Engineer: The target is a DUF2384 domain-containing protein from Runella. Where does our 64-residue minibinder meet it?

Target: MLLTFDDPFLLIEKTREGLTKDDADALAEVYGLTDREMARILNLSERTYHRYKEEARLDVSASDRLLQLKKLLQYGEEVFEDREKFKRWMRRHLRTMYGEAPLALLNTMTGMKIVETALGRIEHSVYI

Starting binder: MKNLNGFSPEQTREVGREELTKMLKGVTSPLAAEVITEIFWEKYFPDNPEALEILLEVAEEIRQ

Structure prediction before any mutation:
């Protein structure tokens, strides 16, 4: 299940209305993302990201990426049941990525799917 | 939230084999396997590098 709502029409409408720079900054503050990290996830240069004023609407592509990111980060926090554990995990160095962290997976939809799927396997595991 | 850092190395290996076998079923990507294993570790064995080494070894054995 890749970051989908039960109502895909609602998701499309939110993306078309546009999320704002302030929405991105707020999410970054909650989960400890730097401006560079957020810009990369939104597929924006850091310079372009910094040029947005707080209330300015992000373009459609960046808004869609931000909405998907928000849902994934909220899901990760829910599965970990601890925001700080989830934040630490996002920054752990992975051998299979030559020392890059799970946060780098969020730069692509394929990587976001890997993280979402892994969280789902943890969430649906029955443990003592 | 349950924390399993009180487990001995043998208990850690045993629970790891039981749980990771289920979680890694059908997983063919080494990246996906590592991501799953490290989520499990961070959630249940936080700040425990010995447990991480054990769990990564178990995950590798399961993929064999």
């Amino acid at each position: 299940m890749l970051l989908t709502f039960d109502d895909p029409f609602l998701l499309i409408e939110k993306t078309r209305e546009g999320l704002t720079k302030d929405d991105a900054d707020a999410l970054a503050e909650v989960y400890g993302l730097t401006d560079r990290e957020m810009a990369r996830i939104l597929n924006l240069s850091e310079r372009t990201y910094h040029r947005y004023k707080e209330e300015a609407r992000l373009d459609v592509s960046a808004s869609d990426r931000l909405l998907q990111l928000k849902k994934l980060l909220q899901y990760g926090e829910e599965v970990f049941e601890d925001r700080e554990k989830f934040k630490r995990w996002m920054r752990r160095h992975l051998r299979t990525m030559y020392g890059e962290a799970p946060l780098a997976l969020l730069n692509t939809m394929t990587g976001m799917k890997i993280v979402e799927t892994a969280l789902g396997r943890i969430e649906h595991s029955v443990y003592i | 939230m349950k924390n399993l850092n009180g487990f001995s190395p043998e208990q850690t290996r045993e629970v790891g084999r039981e749980e990771l076998t289920k979680m890694l079923k059908g997983v063919t990507s080494p990246l996906a396997a590592e991501v799953i294993t490290e989520i499990f570790w961070e959630k249940y064995f936080p700040d425990n590098p010995e447990a991480l080494e054990i769990l990564l070894e178990v995950a590798e054995e399961i993929r064999q």

Analyst: At a helical surface including Phe80, Trp89, Ala118, Arg121 and Ile122, flanked by loops around Thr96 and Tyr127. Residues numbered above 64 are the target's; the others named here are the binder's. All structures and binding outcomes are computer predictions, not measurements.

Engineer: Binder Tyr44, in helix 2, rests against target Tyr127. What does Tyr44Met do?

Analyst: It ranks lower than the start. Methionine still touches Tyr127, but binder Glu38 loses its Arg92 and Leu94 contacts. An aromatic ring may position this helix better.

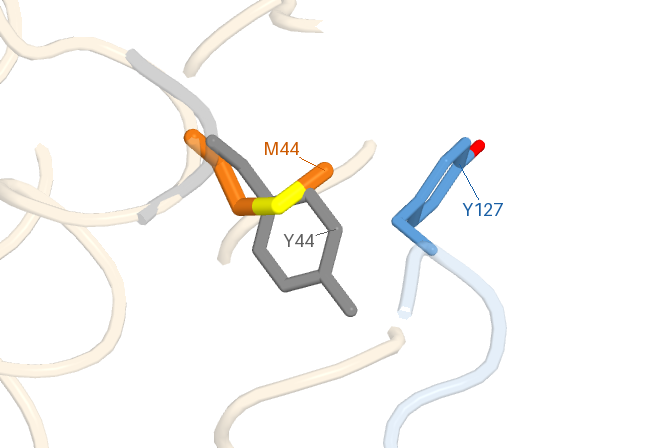
Tyr44Met beside target Tyr127, with the old side chain gray, the new orange and target residues blue. Each close-up shows one of several predicted models, with close polar atoms joined by dashes; the text goes by what most predictions agree on, which may be fewer bonds.

Engineer: And Val27Ile, at a loop residue touching target Arg121?

Analyst: Predicted affinity falls. Isoleucine keeps that contact while others shift along helix 2, so the extra bulk may nudge the binder.

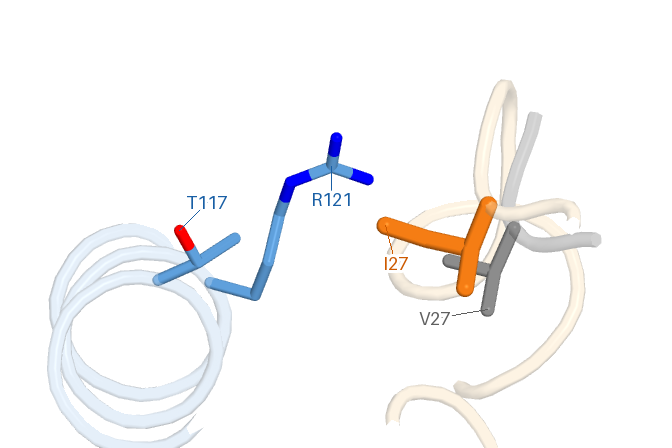
Val27Ile near target Thr117 and Arg121.

Engineer: Val15, in helix 1, has no consistent target contact. How does Val15Trp fare?

Analyst: It gives a large predicted loss. Tryptophan finds no steady partner, and binder Met23 stops packing against Arg121. The contacts hardly explain the size; crowding is one possibility.

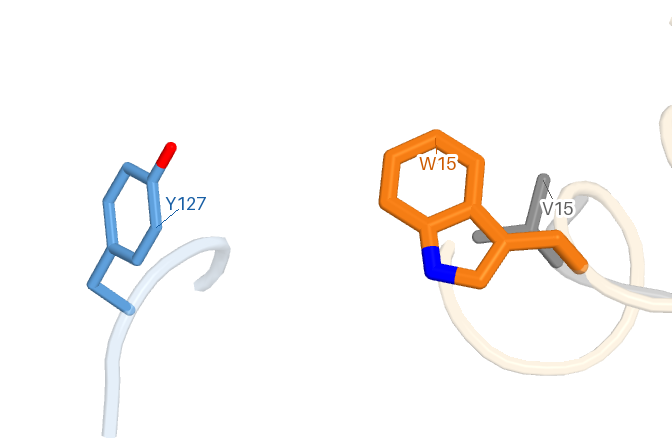
Val15Trp near target Tyr127.

Engineer: Ile36, in helix 2, lies against target Ala118 and Arg121. What about Ile36Val?

Analyst: This candidate ranks lower. Valine keeps only Ala118, probably being too short to span both.

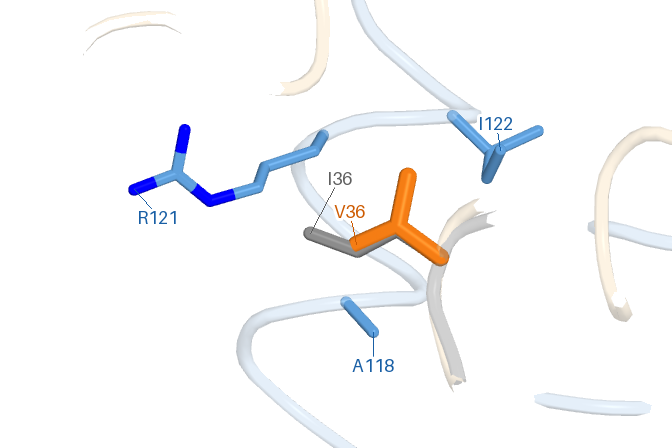
Ile36Val with target Ala118, Arg121 and Ile122.

Engineer: Further along, Lys43 touches target Phe80 and hydrogen-bonds to Val79's backbone, while its own backbone bonds to Lys85. And with Lys43Arg?

Analyst: Predicted binding is sharply reduced. Arginine keeps Val79 and Phe80 and adds a salt bridge to Glu81, but the Lys85 bond goes. Shape seems to matter here beyond charge.

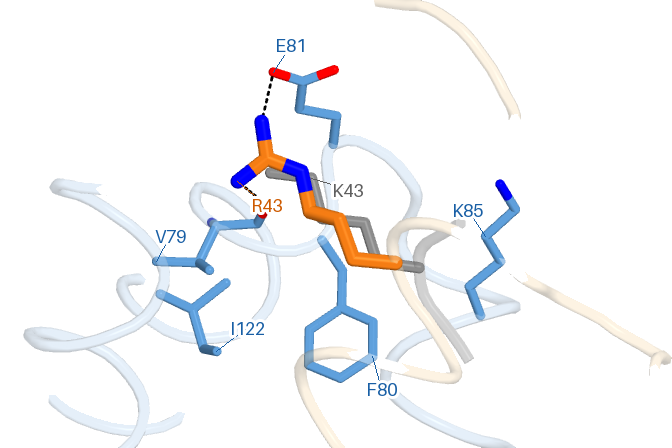
Lys43Arg with target Val79, Phe80, Glu81 and Lys85.

Engineer: Glu34, in helix 2, lies along target Leu94 to Thr96, hydrogen-bonding to the Arg95 and Thr96 backbone and Thr96's side chain. What does Glu34Arg do?

Analyst: Predicted affinity falls. Arginine holds only Thr96, through packing and a backbone bond. A carboxylate probably suits this loop's hydrogen-bond donors better.

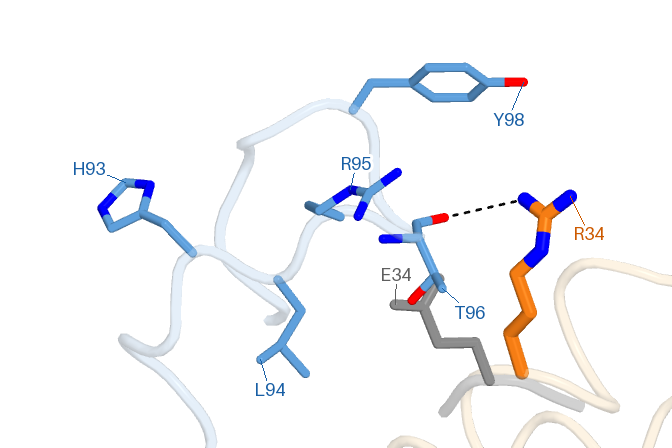
Glu34Arg beside target Leu94, Arg95 and Thr96.

Engineer: Ile39, on the same helix, nestles among target Phe80, Trp89, Ala118, Leu119 and Ile122. How about Ile39Phe?

Analyst: It ranks far lower, and the binder cannot be placed reliably. The ring may be too large for this hydrophobic pocket.

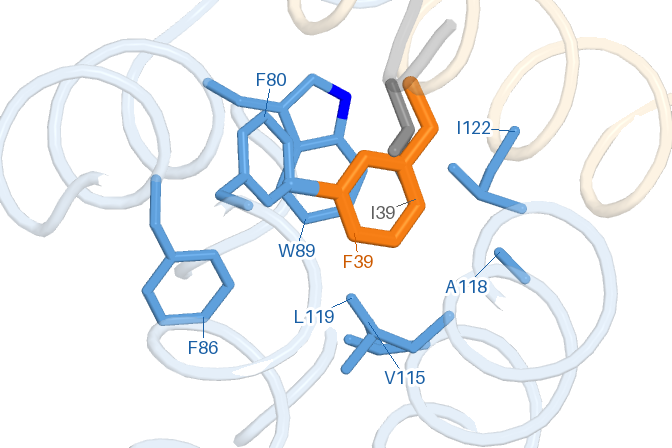
Ile39Phe among target Phe80, Trp89, Ala118, Leu119 and Ile122.

Engineer: What if Glu34, bonded to the target's Thr96 loop, is shortened by Glu34Asp?

Analyst: That is a large predicted loss. Aspartate touches Thr96 but makes none of the hydrogen bonds. Since even arginine keeps a backbone bond and suffers less, reach appears to matter more than charge.

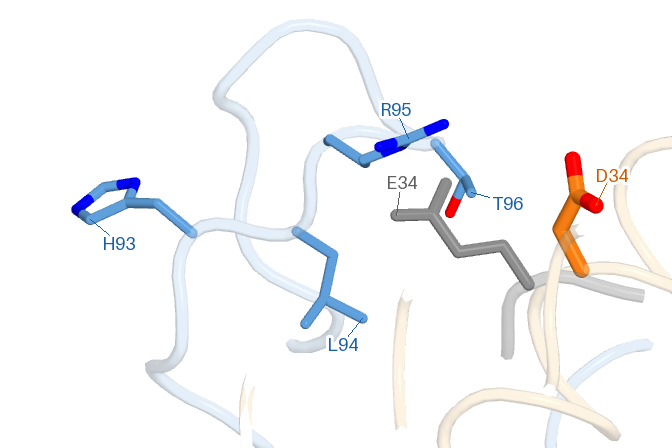
Glu34Asp beside target Leu94, Arg95 and Thr96.

Engineer: Lys2, in the binder's opening loop, has no steady target partner. And Lys2Val?

Analyst: It ranks lower. Valine picks up Ile128, while binder Met23 loses its packing against Arg121. These contacts offer no clear explanation.

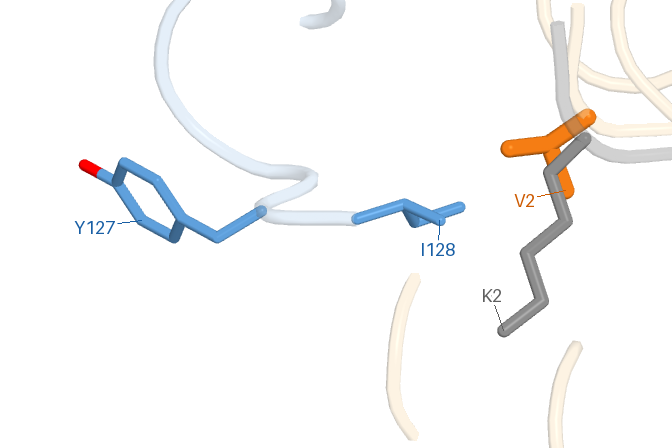
Lys2Val near target Tyr127 and Ile128.

Engineer: Glu19, in helix 1, leans on target Tyr127. What does Glu19Met do?

Analyst: Predicted affinity rises, and this candidate replaces the start as the incumbent, our best so far. Methionine touches both Ser125 and Tyr127, suggesting that a flexible nonpolar chain suits this loop. Met23's packing against Arg121 disappears here too, so that alone is unlikely to explain earlier losses.

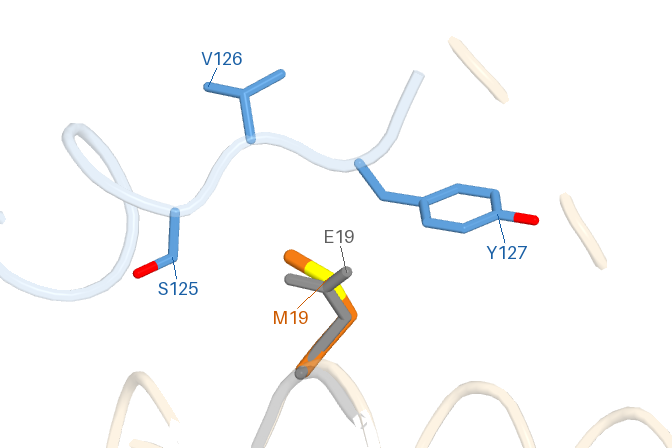
Glu19Met beside target Ser125, Val126 and Tyr127.

Engineer: Leu31, in helix 2, contacts target Thr96 and Met97. What about Leu31Gly?

Analyst: It ranks far below the incumbent, with no dependable bound arrangement. Glycine removes the packing side chain and may also loosen the helix.

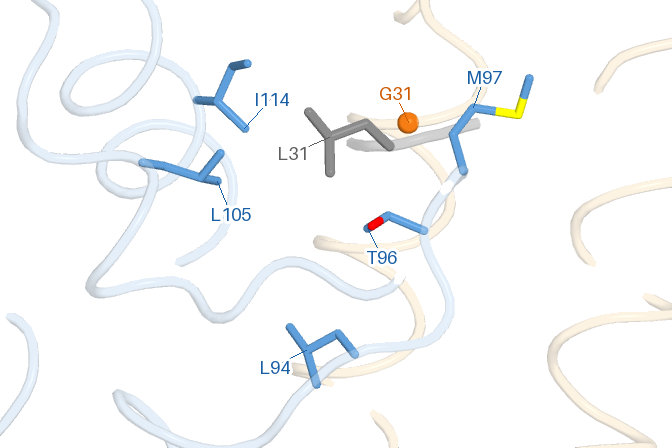
Leu31Gly near target Thr96, Met97 and Ile114.

Engineer: How does Ile39Ala fare, where isoleucine fills the pocket between target Phe80, Trp89 and Ile122?

Analyst: Predicted binding is essentially unchanged, so the incumbent stays. Alanine keeps only Trp89 and Ile122, but binder Val35 gains a backbone hydrogen bond to Trp89 and contact with Leu94, which may compensate.

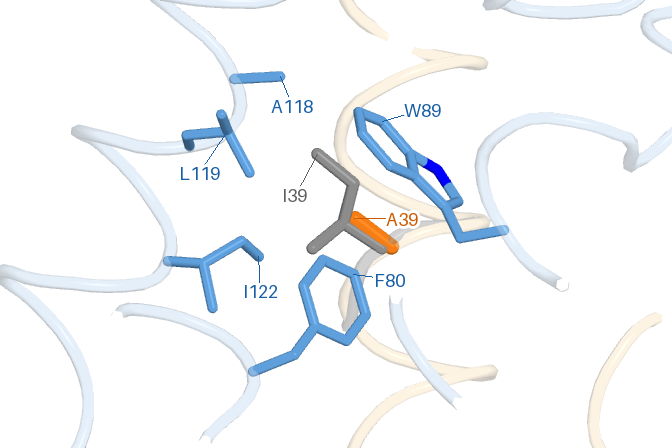
Ile39Ala among target Phe80, Trp89 and Ile122.

Engineer: Ala32, in helix 2, makes no lasting target contact. And Ala32Glu?

Analyst: It brings a predicted gain and joins Glu19Met in the incumbent. Glutamate forms a salt bridge with target Arg121, the likely source of the benefit.

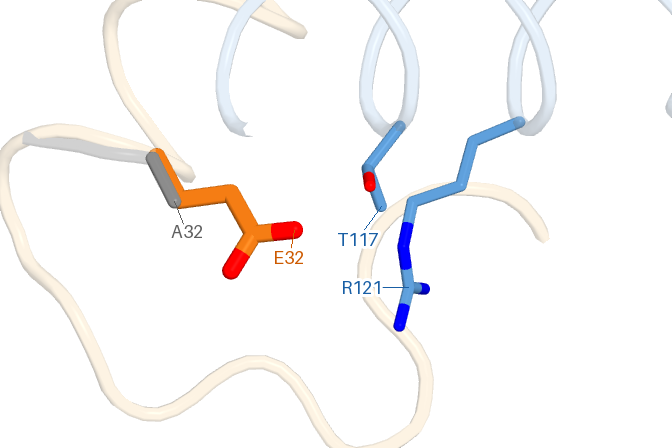
Ala32Glu near target Thr117 and Arg121.

Engineer: Glu38, on that helix, pairs with target Arg92 and touches Leu94. What does Glu38Ser do?

Analyst: It ranks higher and is carried forward. Serine hydrogen-bonds to Trp89, and Arg92 now pairs with binder Glu42, although Glu32's bridge to Arg121 is lost. The smaller side chain may let the helix settle more comfortably.

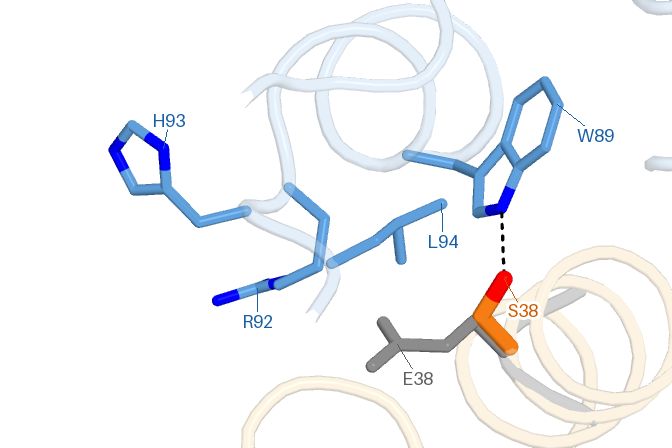
Glu38Ser with target Trp89, Arg92 and Leu94.

Engineer: In this incumbent, Ile39 still occupies the target's Phe80 and Trp89 pocket. How does Ile39Phe do here?

Analyst: Predicted affinity falls steeply. Phenylalanine touches the same residues as isoleucine, so lost contacts do not explain it. With alanine tolerated earlier, excess bulk is the likelier cause.

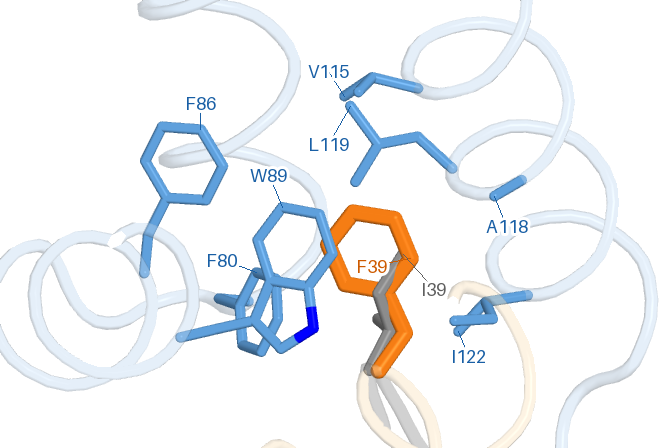
Ile39Phe with target Phe80, Trp89 and Leu119.

Engineer: Glu42, in helix 2, touches target Phe80, Lys85 and Trp89 and forms salt bridges with Arg88 and Arg92. What about Glu42Asp?

Analyst: Predicted binding is reduced. Aspartate retains Trp89 and the Arg92 bridge but loses the rest, presumably for lack of reach. New contacts from binder Met1 and Lys43 to Glu81 apparently cannot make up for that.

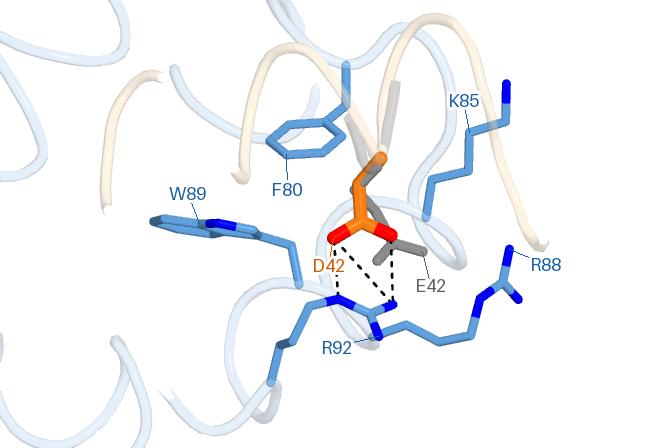
Glu42Asp with target Lys85, Arg88, Trp89 and Arg92.

Engineer: Met23, in helix 1, rests on target Ile122 and Ser125, its backbone bonding to Arg121. And Met23Glu?

Analyst: The candidate ranks far lower. Glutamate only grazes those residues and Val126. A charge is probably costly against nonpolar Ile122.

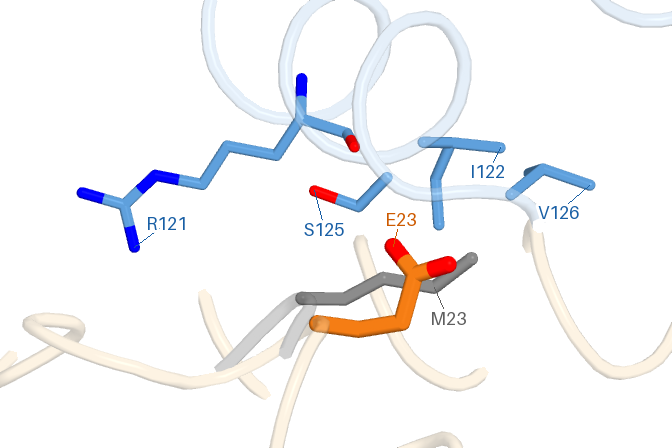
Met23Glu near target Arg121, Ile122, Ser125 and Val126.

Engineer: Which design ranks highest overall?

Analyst: The one with the mutations Glu19Met + Ala32Glu + Glu38Ser. It shows a large predicted gain over the start, and its interface is modelled with confidence.

Final binder: MKNLNGFSPEQTREVGREMLTKMLKGVTSPLEAEVITSIFWEKYFPDNPEALEILLEVAEEIRQ

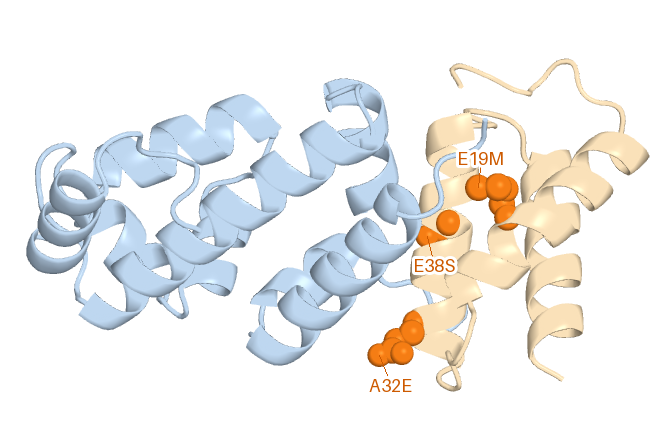
The final complex, with the target pale blue, the binder pale orange and the side chains from Glu19Met + Ala32Glu + Glu38Ser as orange spheres.

Engineer: So what does this target want from a binder?

Analyst: The predictions favor nonpolar packing edged by precisely placed polar groups. On binder helix 1, that means methionines at 19 and 23 against the target stretch from Ile122 to Tyr127. On helix 2, it means Leu31 against Thr96 and Met97, Ile36 against Ala118 and Arg121, and isoleucine at 39, where alanine is tolerated in the background tested but phenylalanine is not.

For the binder's polar positions, they favor glutamate's full reach at 34 and 42, lysine at 43 and a small serine at 38 beside target Trp89. Glutamate at 32 helps when introduced, though its salt bridge is absent from the final model.

They disfavor added bulk at binder positions 15, 27 and 39, a negative charge at 23, glycine at 31, valine at 2 and methionine for Tyr44. Even conservative mutations deserve caution: aspartate at 34 or 42, valine at 36 and arginine at 43 all lower predicted affinity.